# Mutating a minibinder against an MpsC domain protein

The target is a Na+-translocating membrane potential-generating system MpsC domain-containing protein from Cyanophyceae.

Target sequence: MEEKIPTNCTQLEAILAQQIQALYFNQLGHLPEKVVCNVSDQNLTVIVEHPTTPPERILIENRKNDLAQEVSWNLYKAIEPQLKQLIEQVLKVPVVDMLGSSNTDSDRTSIIVVLAAKPV

Starting binder: MSSEEERRRRVREARERLQRLERRVLWAIIEIFARGDDDDEGFLEEALEVLEELEGEAEEMKRTAPPEFTPRLDNLLRLLRRGKEELRREGQ

In silico complex, binder last:
């Protein structure tokens, strides 16, 4: 059954996932299929499924994978400051570090976030 | 009008300008590199000119935008320079 320690953490994860998905749409013009957030102790894991924009996919389809990766890095760095701010606003704790990684084969971005404290 | 409200407005406007420039760069990269036809020398020369024009716009924006946008503009410039390097390699 559901774990109740704490209830706010599950709610925060859902709110954060929804707001990150909206952030991708508002900033990049592309809605990822799904965002999943998991908070454990002082760590947040964010999985963004299908973050690859149509322009990036076109480059990949035309065998320009290195250039597509550079575009992907540019897009991630473009939203990273706002993503950090969003995480801090929703979780109410400072972000100490963020490490993002994209895999074009699986069309998924994984972000590991180290927080200064437990959010709940 | 407060200074904080003015600052937020300037940041919002700069963000919108930067987003439009980023879209223009992205579109240019797609039109140049995601085609199925063989390159010719005239096309490559025109493509370099387009990337150089966009690079100049990014450098100008870097001089005038709030400093919080410098990292994004640096990454955009790196993309543009990578594109130019790729074009020169293809033109060999």
């Amino acid at each position: 059954m559901e774990e109740k320690i704490p209830t706010n953490c599950t709610q925060l994860e859902a709110i954060l996932a929804q707001q990150i998905q909206a952030l991708y749409f508002n900033q990049l013009g592309h809605l990822p299929e799904k965002v999943v957030c998991n908070v454990s102790d002082q760590n947040l894991t964010v999985i963004v499924e299908h973050p690859t924009t149509p322009p990036e996919r076109i480059l990949i389809e035309n065998r320009k994978n290195d250039l597509a990766q550079e575009v992907s890095w540019n897009l991630y760095k473009a939203i990273e400051p706002q993503l950090k701010q969003l995480i801090e606003q929703v979780l109410k704790v400072p972000v100490v570090d963020m490490l993002g990684s994209s895999n074009t084969d699986s069309d998924r971005t994984s972000i590991i976030v180290v927080l200064a404290a437990k959010p709940v | 009008m407060s200074s904080e409200e003015e600052r937020r407005r300037r940041v919002r406007e700069a963000r919108e300008r930067l987003q439009r420039l980023e879209r223009r760069v992205l579109w240019a990269i797609i039109e140049i590199f995601a085609r199925g036809d063989d390159d010719d020398e005239g096309f490559l020369e025109e493509a370099l000119e387009v990337l150089e024009e966009l690079e100049g716009e990014a450098e100008e924006m870097k001089r005038t935008a709030p400093p919080e946008f410098t990292p994004r503009l640096d990454n955009l410039l790196r993309l543009l320079r990578r594109g130019k390097e790729e074009l020169r390699r293809e033109g060999q």

Every structure described here, and every gain, loss or tie, is a computational estimate rather than a measurement.

## Round 1: L79→V

The starting binder has no reliably placed contacts. What does shortening its helix 3 residue with L79→V do?

Result: The variant underperforms the start in silico. Its placement is also uncertain, so contacts cannot explain the loss.

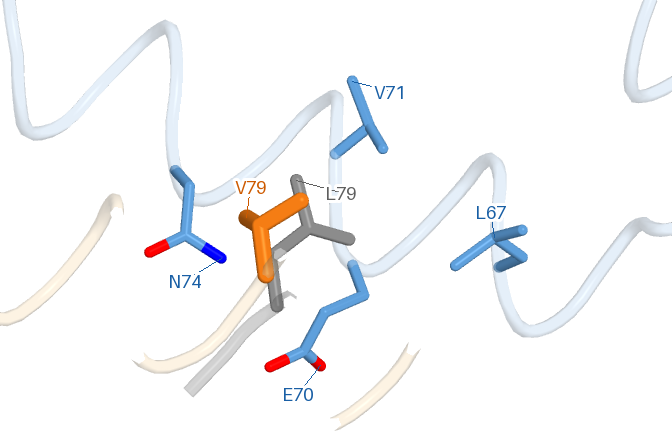
L79→V near target L67, E70, V71 and N74, with the old side chain gray, the new one orange and target residues blue. The close-ups each come from a single predicted structure, whose polar contacts are dashed; the description keeps to bonds found in a majority of the models.

## Round 2: G83→D

Binder G83, in helix 3, has no established partner. How does adding an acidic side chain with G83→D fare?

Result: It underperforms in silico. No dependable binding mode emerges to suggest why, and the start remains the running best.

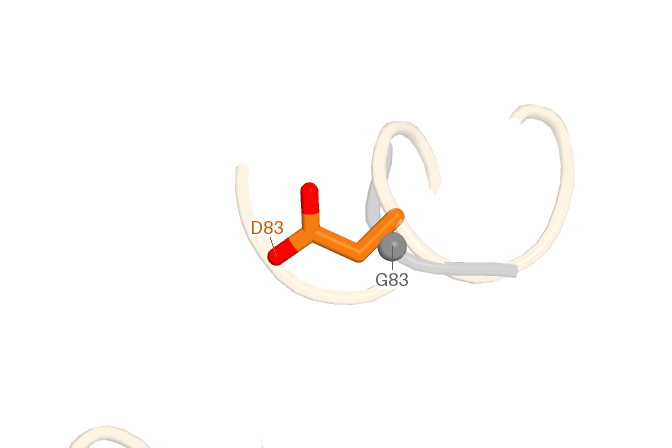
G83→D, with the old binder overlaid on the new pose and no target residue close enough to draw.

## Round 3: R72→Y and L76→F

What happens when R72→Y and L76→F put aromatic rings at two helix 3 positions whose contacts are unknown?

Result: Together they underperform in silico. The complex stays unresolved, and neither mutation can be blamed individually.

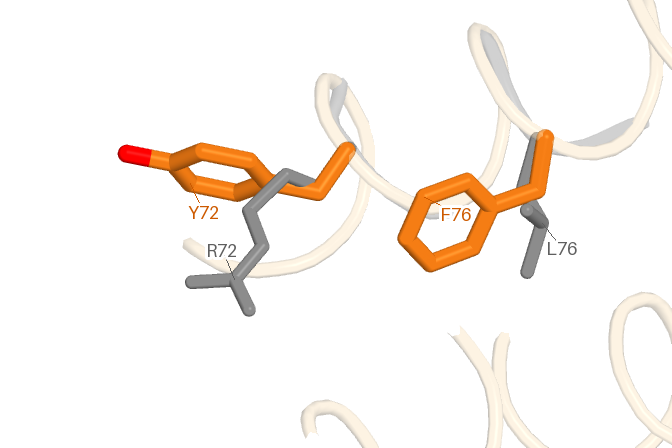
R72→Y and L76→F, with the old binder overlaid on the new pose and no target residue near enough to show.

## Round 4: R78→K

Binder R78, also in helix 3, has no defined contact yet. What comes of R78→K, which keeps the positive charge?

Result: Lysine underperforms arginine in silico. With neither design placed convincingly, the cause is unclear.

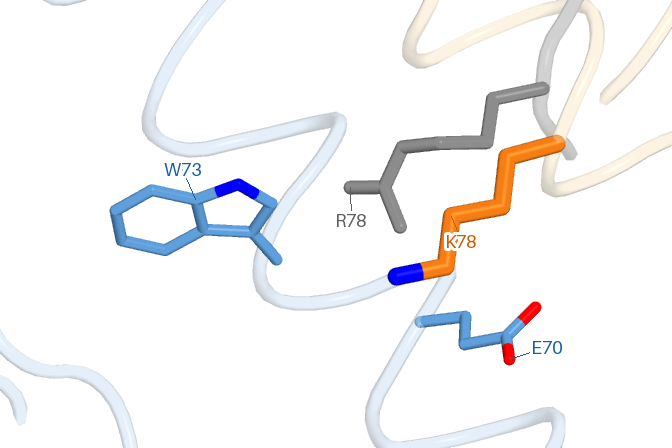
R78→K beside target E70 and W73.

## Round 5: N75→D

Binder N75 in helix 3 likewise lacks a known partner. How does trading amide for carboxylate with N75→D turn out?

Result: The variant outperforms the start in silico and becomes the running best. A credible pose appears, with D75 resting against target W73 and making a backbone hydrogen bond with target N74. The shape hardly changes, so the negative charge probably matters, perhaps because target K77 is nearby.

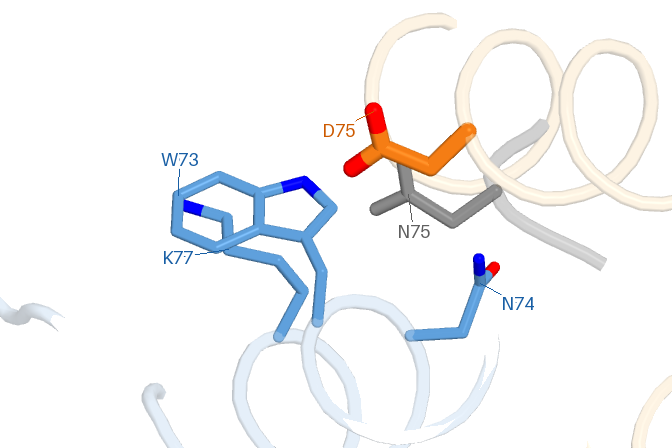
N75→D with target W73, N74 and K77.

## Round 6: R78→K and R82→G

In helix 3, binder R78 now forms a salt bridge with target E70, and binder R82 lies against target L67. What do R78→K and R82→G do together?

Result: The pair underperforms the running best in silico, and the pose becomes uncertain. Glycine removes a packing side chain and can loosen a helix, while lysine may pair less well with E70. Their effects cannot be separated here.

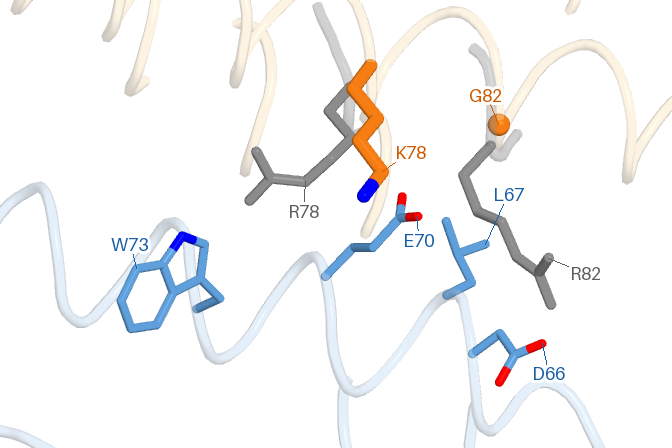
R78→K and R82→G near target D66, L67, E70 and W73.

## Round 7: E86→V

Binder E86, in helix 3, leans on target loop residue K64 and forms a salt bridge with it. What is the effect of E86→V?

Result: Valine underperforms in silico, leaving no trustworthy pose. The likely reason is that a short, uncharged side chain cannot pair with the lysine.

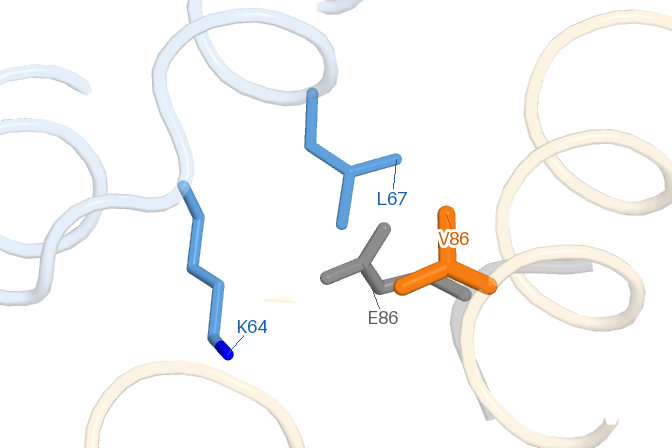
E86→V near target K64 and L67.

## Round 8: R23→W

Binder R23, in helix 1, makes no consistent contact with the target. How does R23→W compare?

Result: Tryptophan outperforms arginine in silico and is carried forward. W23 settles against target Q27, L28 and L75, although binder I30 loses its contact with target L59. The broad ring probably covers a largely hydrophobic patch that arginine left unused.

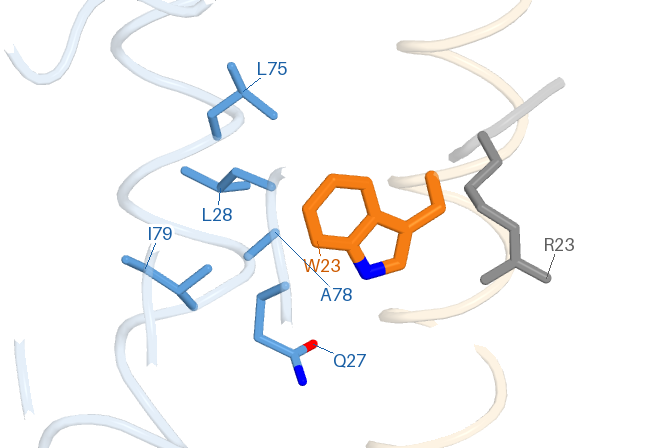
R23→W among target Q27, L28, L75, A78 and I79.

## Round 9: L26→E

Binder L26, in helix 1, nestles against target V71 and L75. What follows from L26→E?

Result: The mutant underperforms by a wide margin in silico and cannot be placed reliably. Burying a carboxylate against these nonpolar side chains would probably cost it water without offering a compensating partner.

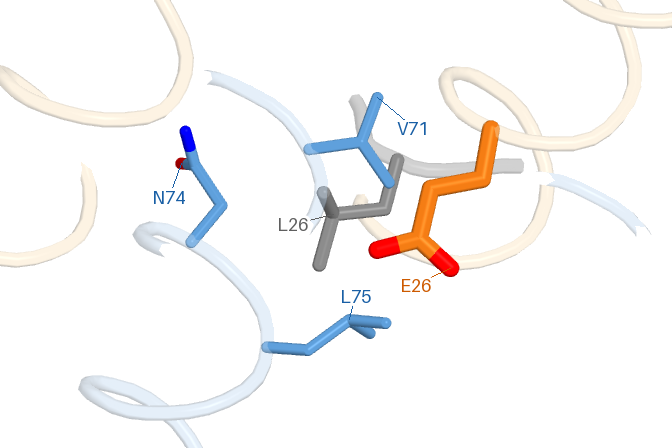
L26→E facing target V71, N74 and L75.

## Round 10: E86→R

In the running best, binder E86 only grazes target K64. What does reversing its charge with E86→R do?

Result: Arginine greatly underperforms in silico, with no settled pose. It may be repelled by target K64 and neighboring R63. Valine also lost here, which suggests that the negative charge helps even when direct contact is light.

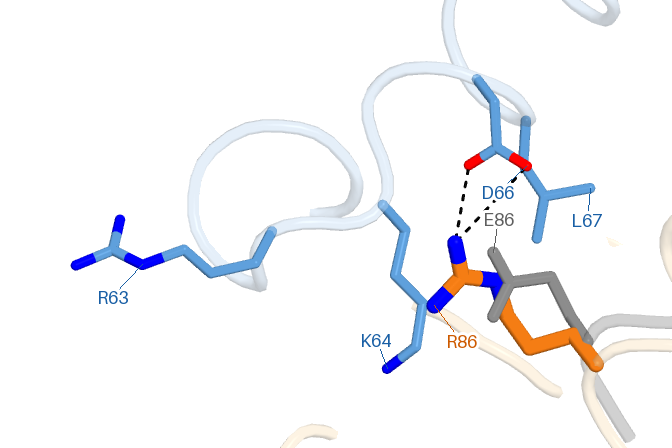
E86→R near target R63, K64, D66 and L67.

## Round 11: D75→Y

Binder D75 now touches target W73 and hydrogen-bonds to it. How does the aromatic substitution D75→Y fare?

Result: In silico it underperforms badly, and the binder's position becomes doubtful. Tyrosine removes the charge and adds bulk, and either could disrupt the close polar fit beside W73.

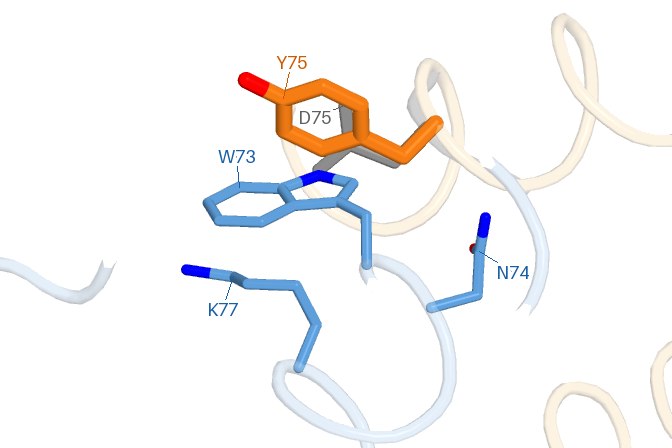
D75→Y near target W73, N74 and K77, with the variant overlaid on the earlier design's pose.

## Round 12: R72→D and E90→D

In helix 3, binder R72 brushes target K77, A78 and P81, while binder E90 forms a salt bridge with target K64. What do R72→D and E90→D bring?

Result: The pair strongly outperforms the running best in silico and replaces it. D72 forms a salt bridge with target K77, and D90 keeps the one with K64. Binder A34 also gains contact with target P55, as does binder E86 with target L67. Turning repulsion into attraction at K77 is a plausible explanation, but neither mutation is tested alone.

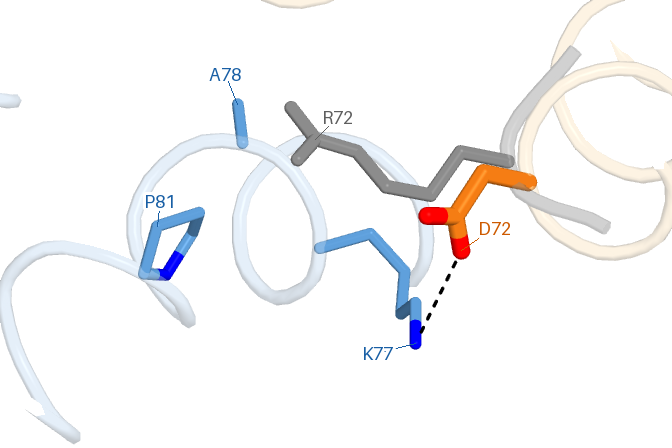
R72→D beside target K77, A78 and P81.

## Round 13: D75→T

Binder D75 packs against and hydrogen-bonds to target W73, and makes a backbone hydrogen bond with target N74. What happens with the small, polar substitution D75→T?

Result: Threonine markedly underperforms in silico. It only skims W73 and N74, and binder E22, A34 and R82 lose, respectively, contact with target A78, contact with target P55 and a salt bridge to target D66. Aspartate has now beaten asparagine, tyrosine and threonine, pointing to a need for its compact carboxylate.

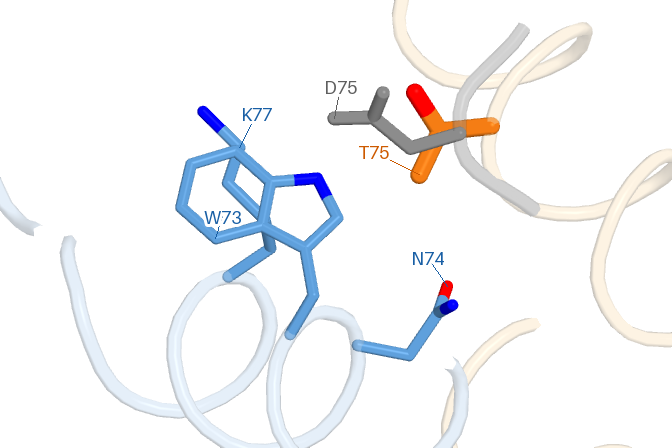
D75→T next to target W73, N74 and K77.

## Round 14: R82→K

Binder R82 lies along target D66, L67 and E70, with a salt bridge to D66. What does R82→K change?

Result: The two designs perform about equally in silico, and the running best keeps arginine. K82 gives up the E70 contact but retains the salt bridge and the packing against D66 and L67. A long, positive side chain of either kind seems sufficient.

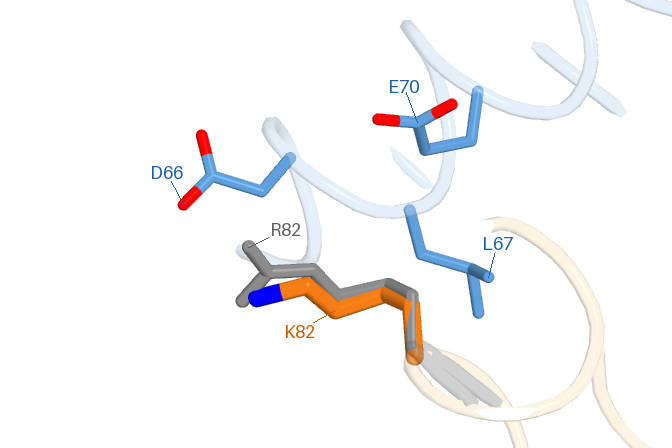
R82→K alongside target D66, L67 and E70.

## Round 15: I29→Y

Binder I29, in helix 1, touches target L67. What is the outcome of I29→Y?

Result: The variant underperforms heavily in silico and has no dependable pose. Tyrosine may be too large for the space beside L67, pushing the helices apart.

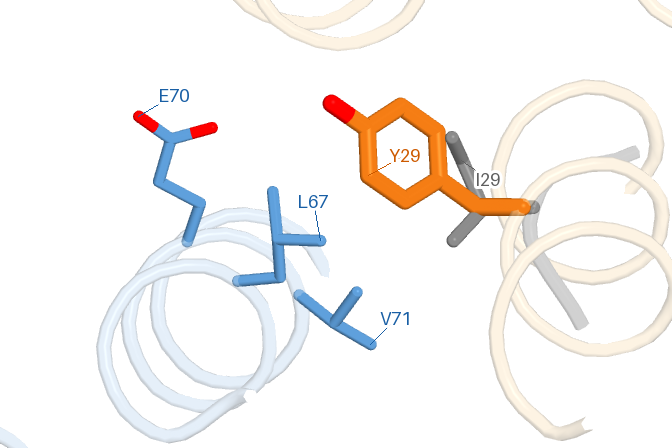
I29→Y near target L67, E70 and V71.

## Round 16: R78→N

Binder R78 rests against target E70 and forms a salt bridge with it. How does R78→N perform?

Result: Asparagine substantially underperforms in silico. N78 hardly reaches E70, binder W23 loses target I79, binder A34 loses target P55, and the backbone hydrogen bond between binder D75 and target N74 disappears. Since lysine also lost in round 4, arginine's reach and broad charged tip may matter beyond charge alone.

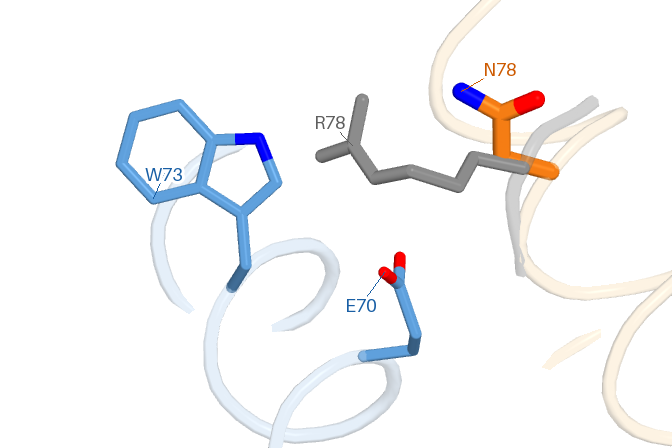
R78→N beside target E70 and W73.

## Round 17: L26→Y and R78→P

Binder L26 contacts target V71, N74 and L75, and binder R78 pairs with target E70. What do L26→Y and R78→P do in combination?

Result: In silico the double mutant underperforms severely, with its placement unresolved. Tyrosine could crowd a snug hydrophobic site, while proline removes the salt bridge and tends to break helices. Either or both could be responsible.

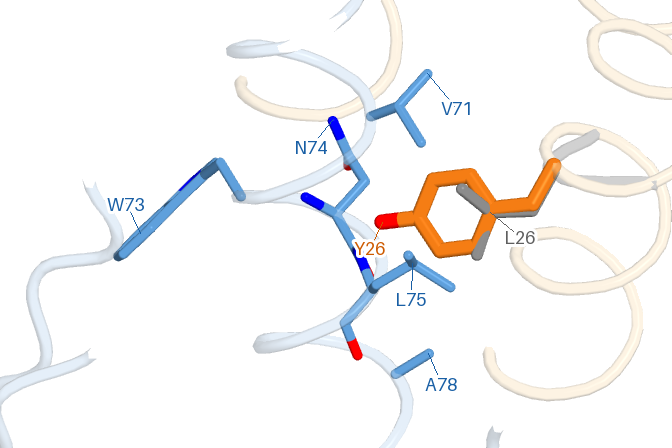
L26→Y near target V71, W73, N74, L75 and A78, with the variant overlaid on the earlier design's pose.

## Round 18: F33→Y and L79→E

Binder F33, in helix 1, sits against target L59, K64 and L67, and binder L79 against target E70, V71 and N74. What results from F33→Y with L79→E?

Result: This combination greatly underperforms in silico and yields no convincing pose. It adds a hydroxyl near leucines and a negative charge near E70 and V71. Both changes look unfavorable, though their shares of the loss are unknown.

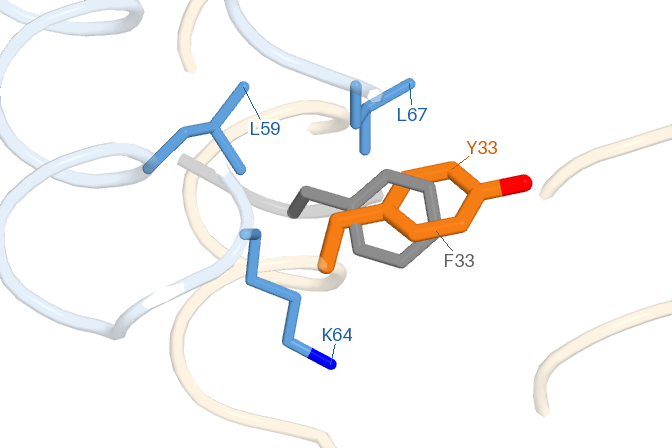
F33→Y among target L59, K64 and L67.

## Round 19: E22→R

Binder E22, in helix 1, touches target A78. What does the charge reversal E22→R do?

Result: Arginine outperforms glutamate in silico, giving a new running best. R22 hydrogen-bonds to target N74 and lies along target K77 and A78. Binder Q19 loses its hydrogen bond to target Q82, while binder W23 and I29 lose contact with target L75 and L67, respectively. With positive K77 so close, the gain probably reflects reach and hydrogen bonding more than charge attraction.

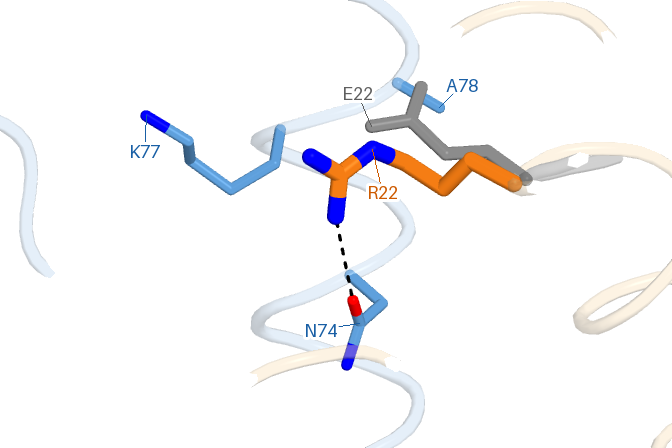
E22→R with target N74, K77 and A78.

## The overall best design

The round 19 design carries E22→R, R23→W, R72→D, N75→D and E90→D. It far outperforms the start in silico, and its interface is predicted with confidence.

Final binder: MSSEEERRRRVREARERLQRLRWRVLWAIIEIFARGDDDDEGFLEEALEVLEELEGEAEEMKRTAPPEFTPDLDDLLRLLRRGKEELRRDGQ

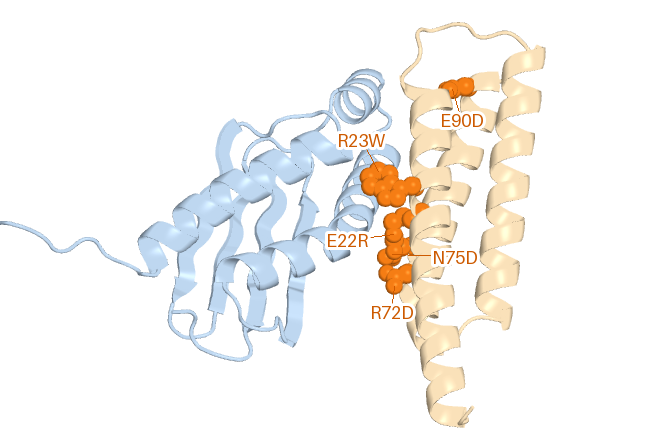
The final complex, with the target pale blue, the binder pale orange and side chains that differ from the start shown as orange spheres.

## What does this target want from a binder?

The predictions favor a hydrophobic center, supplied mainly by binder helix 1. Binder W23 covers target L28, A78 and I79, binder L26 meets target V71 and L75, and binder F33 meets target L59 and L67. Binder I30 and A34 rest on target P55, while L79 from binder helix 3 adds contact with target V71. At the edge, binder R22 hydrogen-bonds to target N74, and binder Q19 to the backbone of target A78.

Along helix 3, the models favor charges that complement the target. They place binder D72 opposite target K77, and binder E86 and D90 near target K64. Binder position 75 does best as aspartate beside target W73, and position 78 as arginine facing target E70. Binder position 82 accepts arginine or lysine opposite target D66.

The predictions argue against a carboxylate at binder position 26, a bulky ring at 29, and replacing D75, R78 or the acid at 86. Glycine at 82, proline at 78, tyrosine at 26 or 33 and glutamate at 79 also look risky, although each is seen only alongside another mutation.